The target is a response regulatory domain-containing protein, possibly just one domain of it.

Target sequence: MDHVDHVMIVDDDREIRALAGNFLKKNGLAVTLAADGRQMRSLLESLSVDLIVLDIMMPGDDGLVLCRELRSGKPRRIPLLLLTARSDDMDRVIGLEMGADDYLVKPFSVIELLARLQALVRREPAGTTRLS

Starting nanobody binder, numbered sequentially along the chain: QVQLQESGGGLVQAGGSLRLSCAASEHTSSISAMGWFRQAPGKEREFVAAIYLIIDETYYADSVKGRFTISRDNAKRTQYLQMSSLKPEDTAVYYCAARVFYKSPDSATISFYWGQGTQVTVSS

Predicted complex (target, then binder):
């Protein structure tokens, strides 16, 4: 009963990380921030997270490569929400076909982000398998 | 800049086949995906198929799965859309698209380039 859902936000935009991160913390989530794919990979080696928010549009990293990594290796089965631009229809379709669970178009409200993350938590399998 | 040239469109009877081609005007390792979209009169442009070149995986809209196949010729930077079992509702202008991921130490840009389109008309 004391479990706090832990969200990783992967986005190179410091203001988005701060705004979304602070809002989610105020709403009862633990938050880890990553500015790029390198930080994401490093943090995932030492942390367990319950959800990932991944910006496809980051400098230095092709977000679709990161999406594929998250779905073809460890940690598999972490719910994944993609942040996309409205002009990136190909990226959205490819990301969802790779196994992303939802998407959110930038610009977005933090209220909408929270609602989508809460929906993904409810969709996790309710089996006896423990993931931490 | 990437320029895309489609070819292979035309008039075909329902149940028939067509093969569309799309050639990129320049070779660049920054093209990370290629694909096809279509637009019928009075409708929004819609996704048809794509190939993500880094992992060589293909993706299809539900309406074309099992009937259309996207492929590429790596040496020529050319992609193909093989269309089979065509239906009148496949009638549209088909656009080739390329996704270019351009990065530097300080920035990255995802750009999409579009061809001029080729008409496919499927008669009943």
């Amino acid at each position: 009963m004391d479990h706090v859902d832990h969200v990783m936000i992967v986005d190179d935009d410091r203001e988005i990380r701060a705004l979304a991160g602070n809002f989610l913390k105020k709403n009862g989530l633990a938050v880890t921030l990553a500015a790029d794919g390198r930080q994401m990979r490093s943090l995932l080696e030492s942390l367990s997270v319950d959800l990932i928010v991944l910006d496809i549009m980051m400098p230095g990293d092709d977000g679709l490569v990161l999406c594929r990594e998250l779905r073809s290796g460890k940690p598999r089965r972490i719910p994944l929400l993609l942040l996309t631009a409205r002009s990136d229809d190909m990226d959205r379709v490819i990301g969802l076909e790779m196994g992303a669970d939802d998407y959110l178009v930038k610009p977005f409200s933090v209220i909408e982000l929270l609602a989508r993350l809460q929906a993904l938590v409810r969709r996790e399998p309710a089996g006896t398998t423990r993931l931490s | 800049q990437v320029q895309l040239q489609e070819s292979g469109g035309g008039l075909v009877q329902a149940g028939g086949s067509l093969r569309l081609s799309c050639a990129a005007s320049e070779h660049t390792s920054s093209i990370s995906a290629m694909g096809w979209f279509r637009q019928a009169p009075g409708k929004e442009r819609e996704f048809v198929a794509a190939i993500y070149l880094i992992i060589d995986e293909t993706y299809y809209a539900d309406s074309v799965k099992g009937r259309f196949t996207i492929s590429r010729d790596n040496a020529k930077r050319t992609q193909y859309l093989q269309m089979s079992s065509l239906k009148p509702e496949d009638t549209a202008v088909y656009y080739c698209a390329a996704r270019v991921f351009y990065k530097s130490p300080d920035s990255a840009t995802i750009s999409f380039y579009w061809g001029q389109g080729t008409q496919v008309t499927v008669s009943s």

All structures and effects on binding here are computed, and none has been tested by experiment.

## Candidate 1: I54L

Could I54L give the binder a tighter hold on the target? No, the predicted hold stays similar. In CDR2, I54 rests against V65 on a target helix, while leucine finds no lasting contact. That small hydrophobic touch seems dispensable. The starting design remains the parent sequence, the best so far, on which each new candidate is built.

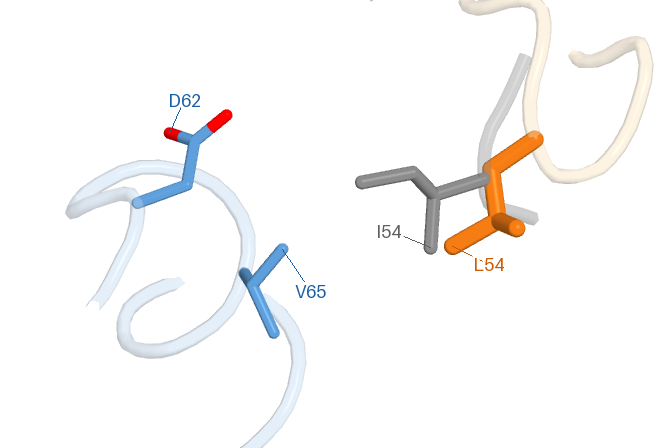
I54L near target D62 and V65, with the old side chain in gray, the new one in orange and target residues in blue. These views use one predicted model apiece and draw its polar contacts as dashes; the text follows the consensus of the predictions, so the two can differ.

## Candidate 2: R99Y and F101L

Do R99Y and F101L, both in CDR3, affect how the binder binds the target? They seem to: predicted binding weakens sharply. R99 forms salt bridges with target D62 and D91, and F101 lies against target D61 and D62. The variant cannot be placed reliably. Losing a positive charge among these aspartates is a plausible cause, but the two mutations cannot be separated here. Neither is kept.

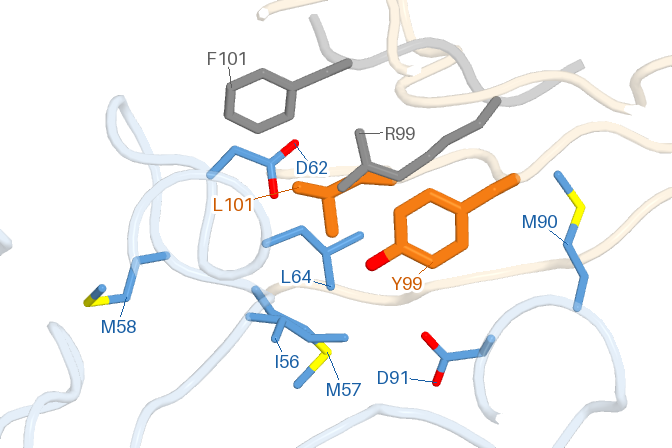
R99Y and F101L with target residues including D62, L64 and D91.

## Candidate 3: A33V, S107Q and F112L

Is the variant with A33V, S107Q and F112L better, worse or the same as the parent sequence for binding the target? Worse, by prediction. A33 in CDR1 grazes target M90 and I94, and S107 in CDR3 grazes target P59. F112, also in CDR3, sits against target D88, M90 and D91. Leucine may cover that surface less well than a ring, but with three mutations and an uncertain pose, the cause stays open. All are dropped.

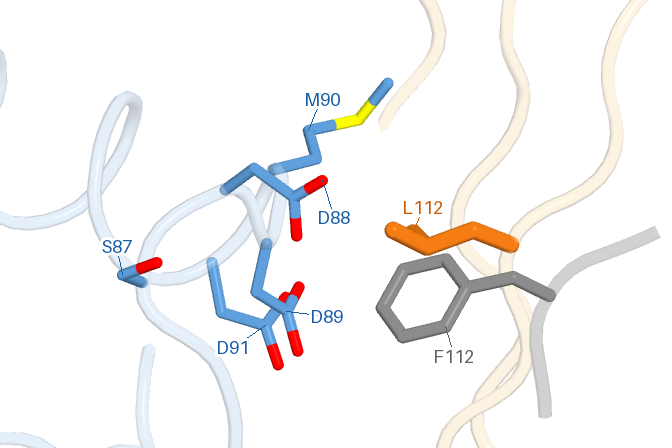
F112L with target residues including D88, M90 and D91.

## Candidate 4: I110V

Could I110V tighten the binder's hold on the target? No, the modeled hold is about the same. In CDR3, I110 touches target loop residues I56 and M57, and the shorter valine reaches only M57. Elsewhere, binder R45 gains a salt bridge with target D88, while binder I54 leaves target V65. These shifts may offset one another, and the parent sequence stays.

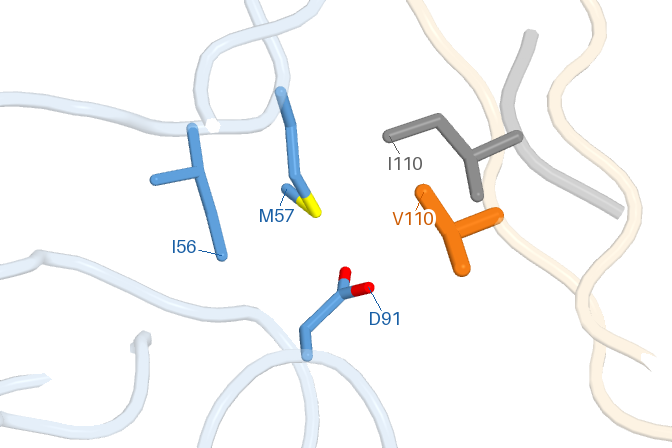
I110V with target I56, M57 and D91.

## Candidate 5: S32I

Does S32I affect how the binder binds the target? It seems to: predicted binding becomes much weaker. S32 in CDR1 only brushes target D62, and the variant has no dependable pose. A bulky hydrocarbon side chain may crowd this spot or sit poorly beside the aspartate, though so faint a contact explains little. The mutation is discarded.

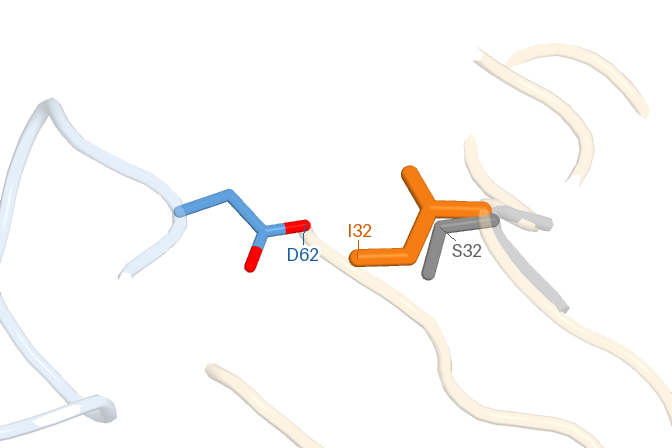
S32I beside target D62.

## Candidate 6: R99N

Is the R99N variant better, worse or the same as the parent sequence for binding? Far worse, in the prediction, with no trustworthy pose. Arginine reaches from CDR3 to pair with target D62 and D91, and also touches target L64. Asparagine is polar but short and neutral. As this mutation comes alone, it suggests that the position needs arginine's charge, its reach or both. R99 stays.

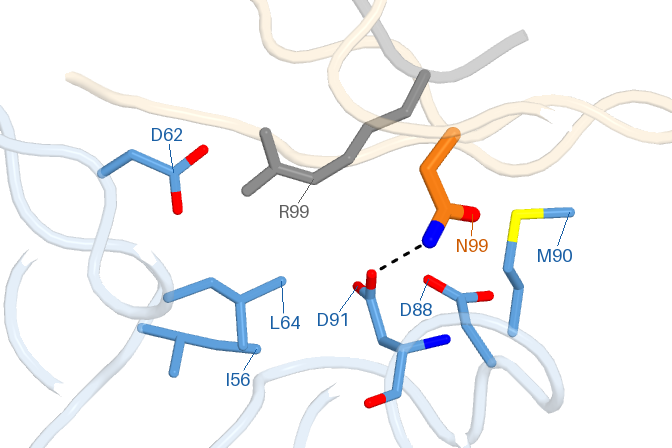
R99N with target residues including D62, L64 and D91.

## Candidate 7: M34V

Could M34V give the binder a firmer grip? Yes, a firmer grip is predicted. Both methionine and valine at this CDR1 position barely reach target M90, so direct contacts do not explain the gain. Binder Y52 picks up target I94 as binder I54 loses target V65, hinting that valine acts indirectly on how the loops settle. This candidate becomes the parent sequence.

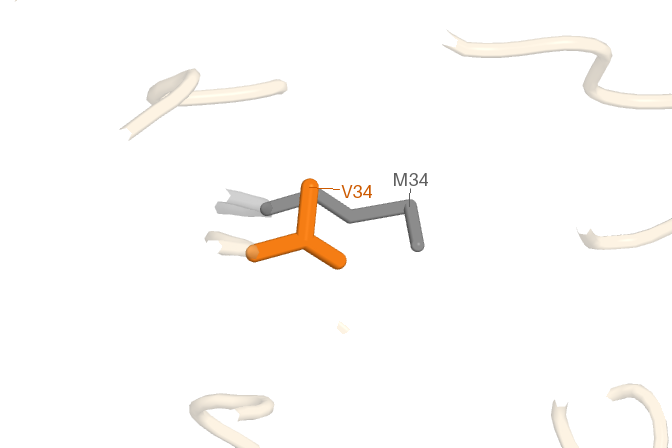
M34V, with no target residue close enough to be drawn.

## Candidate 8: F101R

Does F101R affect binding to the target? It seems to: modeled binding improves. F101 in CDR3 merely leans on target D61 and D62. Arginine forms a salt bridge with D62 and hydrogen bonds to the backbone of target M58, G60 and D61. A positive hydrogen bond donor probably suits this acidic loop better than a nonpolar ring. Binder Y52, I54 and E57 also gain contacts with target V65, D62 and R68, respectively. F101R joins the parent sequence.

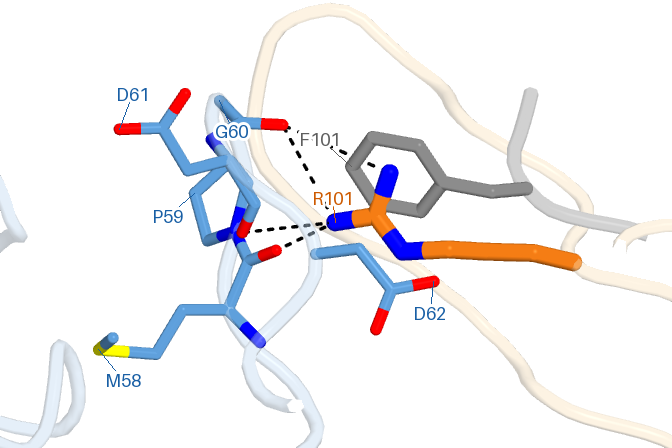
F101R with target M58, P59, G60, D61 and D62.

## Candidate 9: Y59H and S107L

Is the variant with Y59H and S107L better, worse or the same as the parent sequence? Its predicted binding is much worse, and its placement is uncertain. Y59 in CDR2 lies across I94, E97 and M98 on a target helix, whereas S107 in CDR3 only skims target P59. The smaller, more polar histidine may cover the helix poorly, though leucine could also be responsible. Neither is retained.

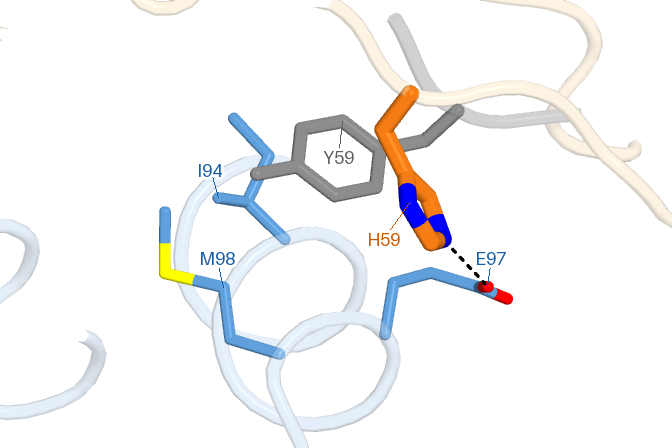
Y59H with target I94, E97 and M98.

## Candidate 10: Y102K and S111N

Could Y102K and S111N give the binder a tighter hold? Yes, the computed hold is tighter. Neither original CDR3 residue has a stable target contact. K102 forms a salt bridge with target D12 and runs along target M57, M58 and P59, while N111 meets M57. Lysine's hydrocarbon stem and charged tip seem well matched to this surface, though the credit belongs to the pair.

Binder R99 and P105 also gain contacts with these target loop residues. Binder A50 shifts from target I94 to M90, and binder I55 and E57 lose some contact with target R68. Both mutations enter the parent sequence.

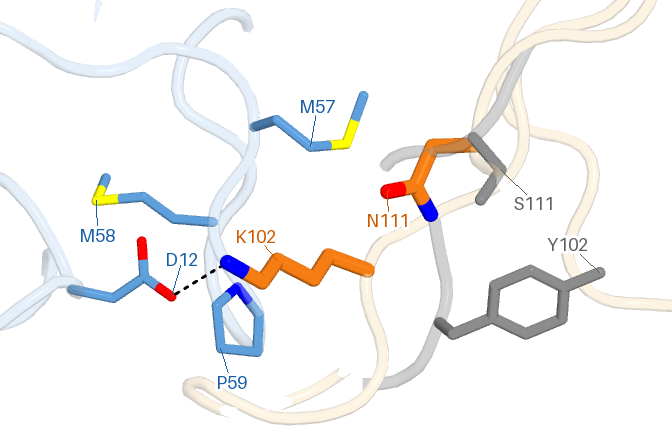
Y102K and S111N with target D12, M57, M58 and P59, the old binder overlaid on the new pose.

## Candidate 11: F112Y

Does F112Y affect binding to the target? It doesn't appear to in the prediction. Tyrosine preserves this CDR3 ring's contacts with target M57, D88 and D91 and adds hydrogen bonds to both aspartates. New hydrogen bonds need not bring a net gain, perhaps because the groups must first give up bonds to water. The parent sequence keeps F112.

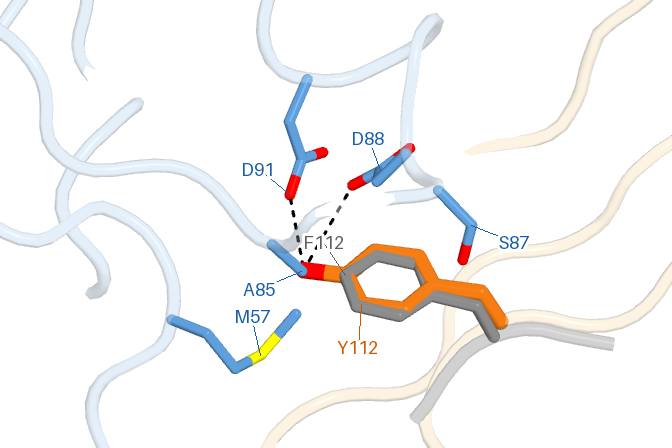
F112Y with target residues including M57, D88 and D91.

## Candidate 12: I55M and Y59D

Is the variant with I55M and Y59D, both in CDR2, better, worse or the same as the parent sequence? Far worse for predicted binding, with no reliable pose. I55 lightly touches target R68 and M98, while Y59 covers target I94 and E97. Aspartate removes the ring and could bring a negative charge near E97. That is a likely problem, although I55M may contribute. Both are rejected.

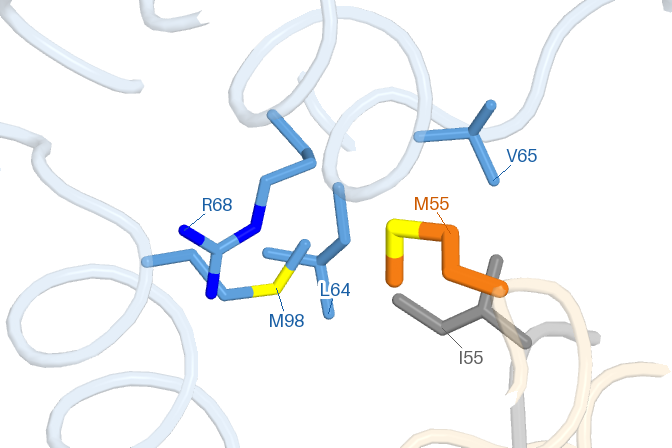
I55M with target L64, V65, R68 and M98.

## Candidate 13: A33V and Y52A

Could A33V and Y52A strengthen the binder's hold? No, a much looser hold is predicted. Y52 in CDR2 hydrogen bonds to target D62 and the V65 backbone, and nestles against target L64, V65 and M98. Alanine sustains none of this. V33 in CDR1 makes fuller contact with target M90, and new contacts appear at binder I55, A97 and D106, while binder F112 loses target D91. The missing tyrosine probably outweighs the gains, though it is not changed alone. The parent sequence stands.

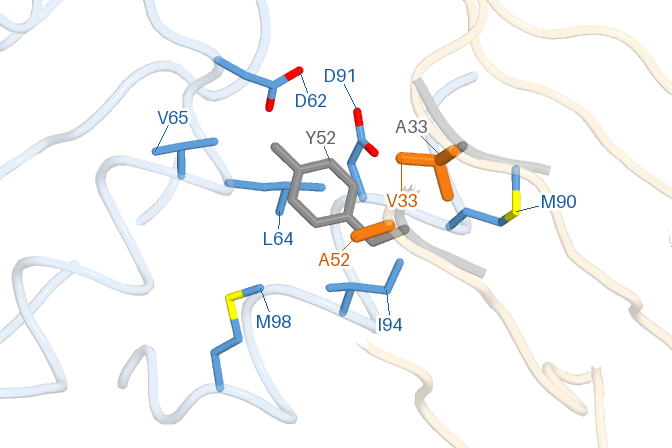
Y52A and A33V with target residues including D62, L64, V65, M90 and M98.

## Candidate 14: S32T, I55F and F112Y

Do S32T, I55F and F112Y affect binding to the target? They seem to: predicted binding improves. Neither serine nor threonine at position 32 holds a target contact. In CDR2, F55 settles against target V65, R68 and M98, where isoleucine only grazed the last two. Y112 touches target M57, M90 and D91 and hydrogen bonds to D91. Binder Y52 gains target I94, and both it and binder I54 leave V65.

Since F112Y alone made little difference, the larger hydrophobic face of F55 is a plausible source of the gain, but it is not isolated. All three pass into the parent sequence.

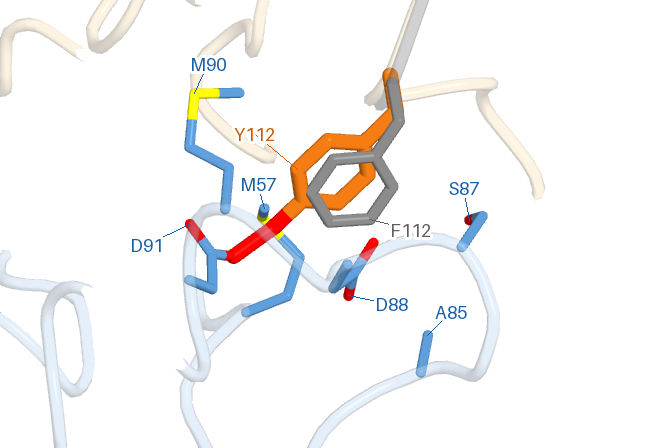
F112Y with target residues including M57, M90 and D91.

## Candidate 15: D106T

Is the D106T variant better, worse or the same as the parent sequence? About the same in predicted binding. Neither aspartate nor threonine at this CDR3 position stays in contact with the target, which may be why removing the charge matters little. The mutation is not carried forward.

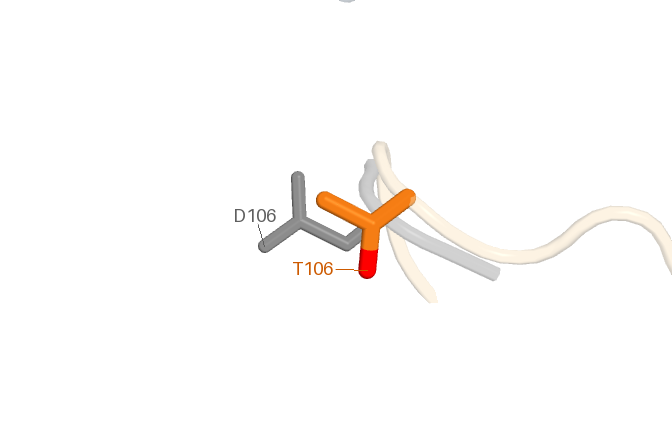
D106T, with no target residue near enough to be drawn.

## Candidate 16: G35R, F55P and Y112W

Could G35R, F55P and Y112W give the binder a tighter hold? No, the predicted hold is far looser, and the pose is uncertain. G35 in CDR1 just reaches target M90, where arginine may not fit. Proline removes the F55 ring from target V65, R68 and M98 and may distort CDR2. Tryptophan is bulkier than Y112 and lacks the hydroxyl that bonds to target D91. Any of these could hurt, and none is kept.

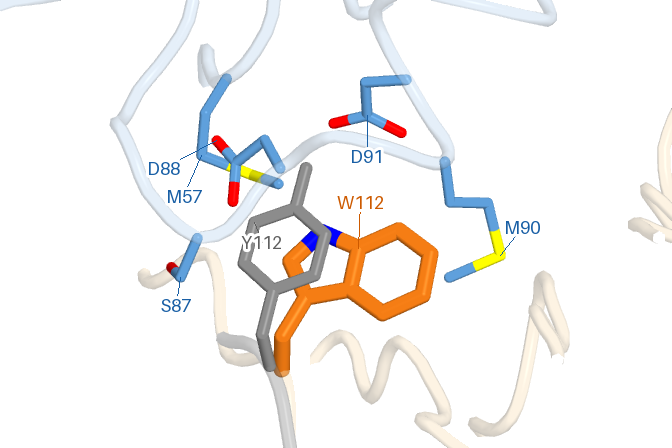
Y112W with target residues including M57, M90 and D91, the variant overlaid on the earlier design's pose.

## What the target favors

The best design overall is candidate 14, carrying S32T, M34V, I55F, F101R, Y102K, S111N and F112Y. Its predicted binding is far better than that of the starting design, and its interface is modeled with confidence.

Final sequence: QVQLQESGGGLVQAGGSLRLSCAASEHTSSITAVGWFRQAPGKEREFVAAIYLIFDETYYADSVKGRFTISRDNAKRTQYLQMSSLKPEDTAVYYCAARVRKKSPDSATINYYWGQGTQVTVSS

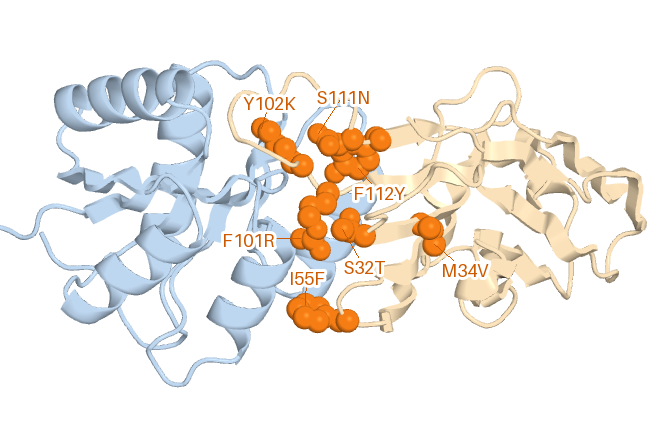
The whole final complex, with the target in pale blue, the binder in pale orange and the side chains that differ from the start as orange spheres.

The predictions favor long, positively charged CDR3 side chains against the target's acidic surface. Binder R99 pairs with target D62 and D91, and K102 with target D12. R101 hydrogen bonds to the target G60 backbone, although its earlier salt bridge is absent from the final model.

Against the target's helices, the predictions favor aromatic rings. Binder Y52 covers target L64, I94 and M98 while bonding to D62, F55 covers V65, R68 and M98, and Y59 covers I94 and E97. Framework F37 and F47 meet the target around M90, and binder E57 pairs with target R68. At binder position 112, phenylalanine and tyrosine serve about equally, and valine is preferred to methionine at 34.

The predictions argue against replacing R99 with a neutral residue or putting isoleucine at binder position 32. Less certainly, since these mutations come with others, they also argue against giving up the rings at binder positions 52, 55 and 59 or adding bulk at 35.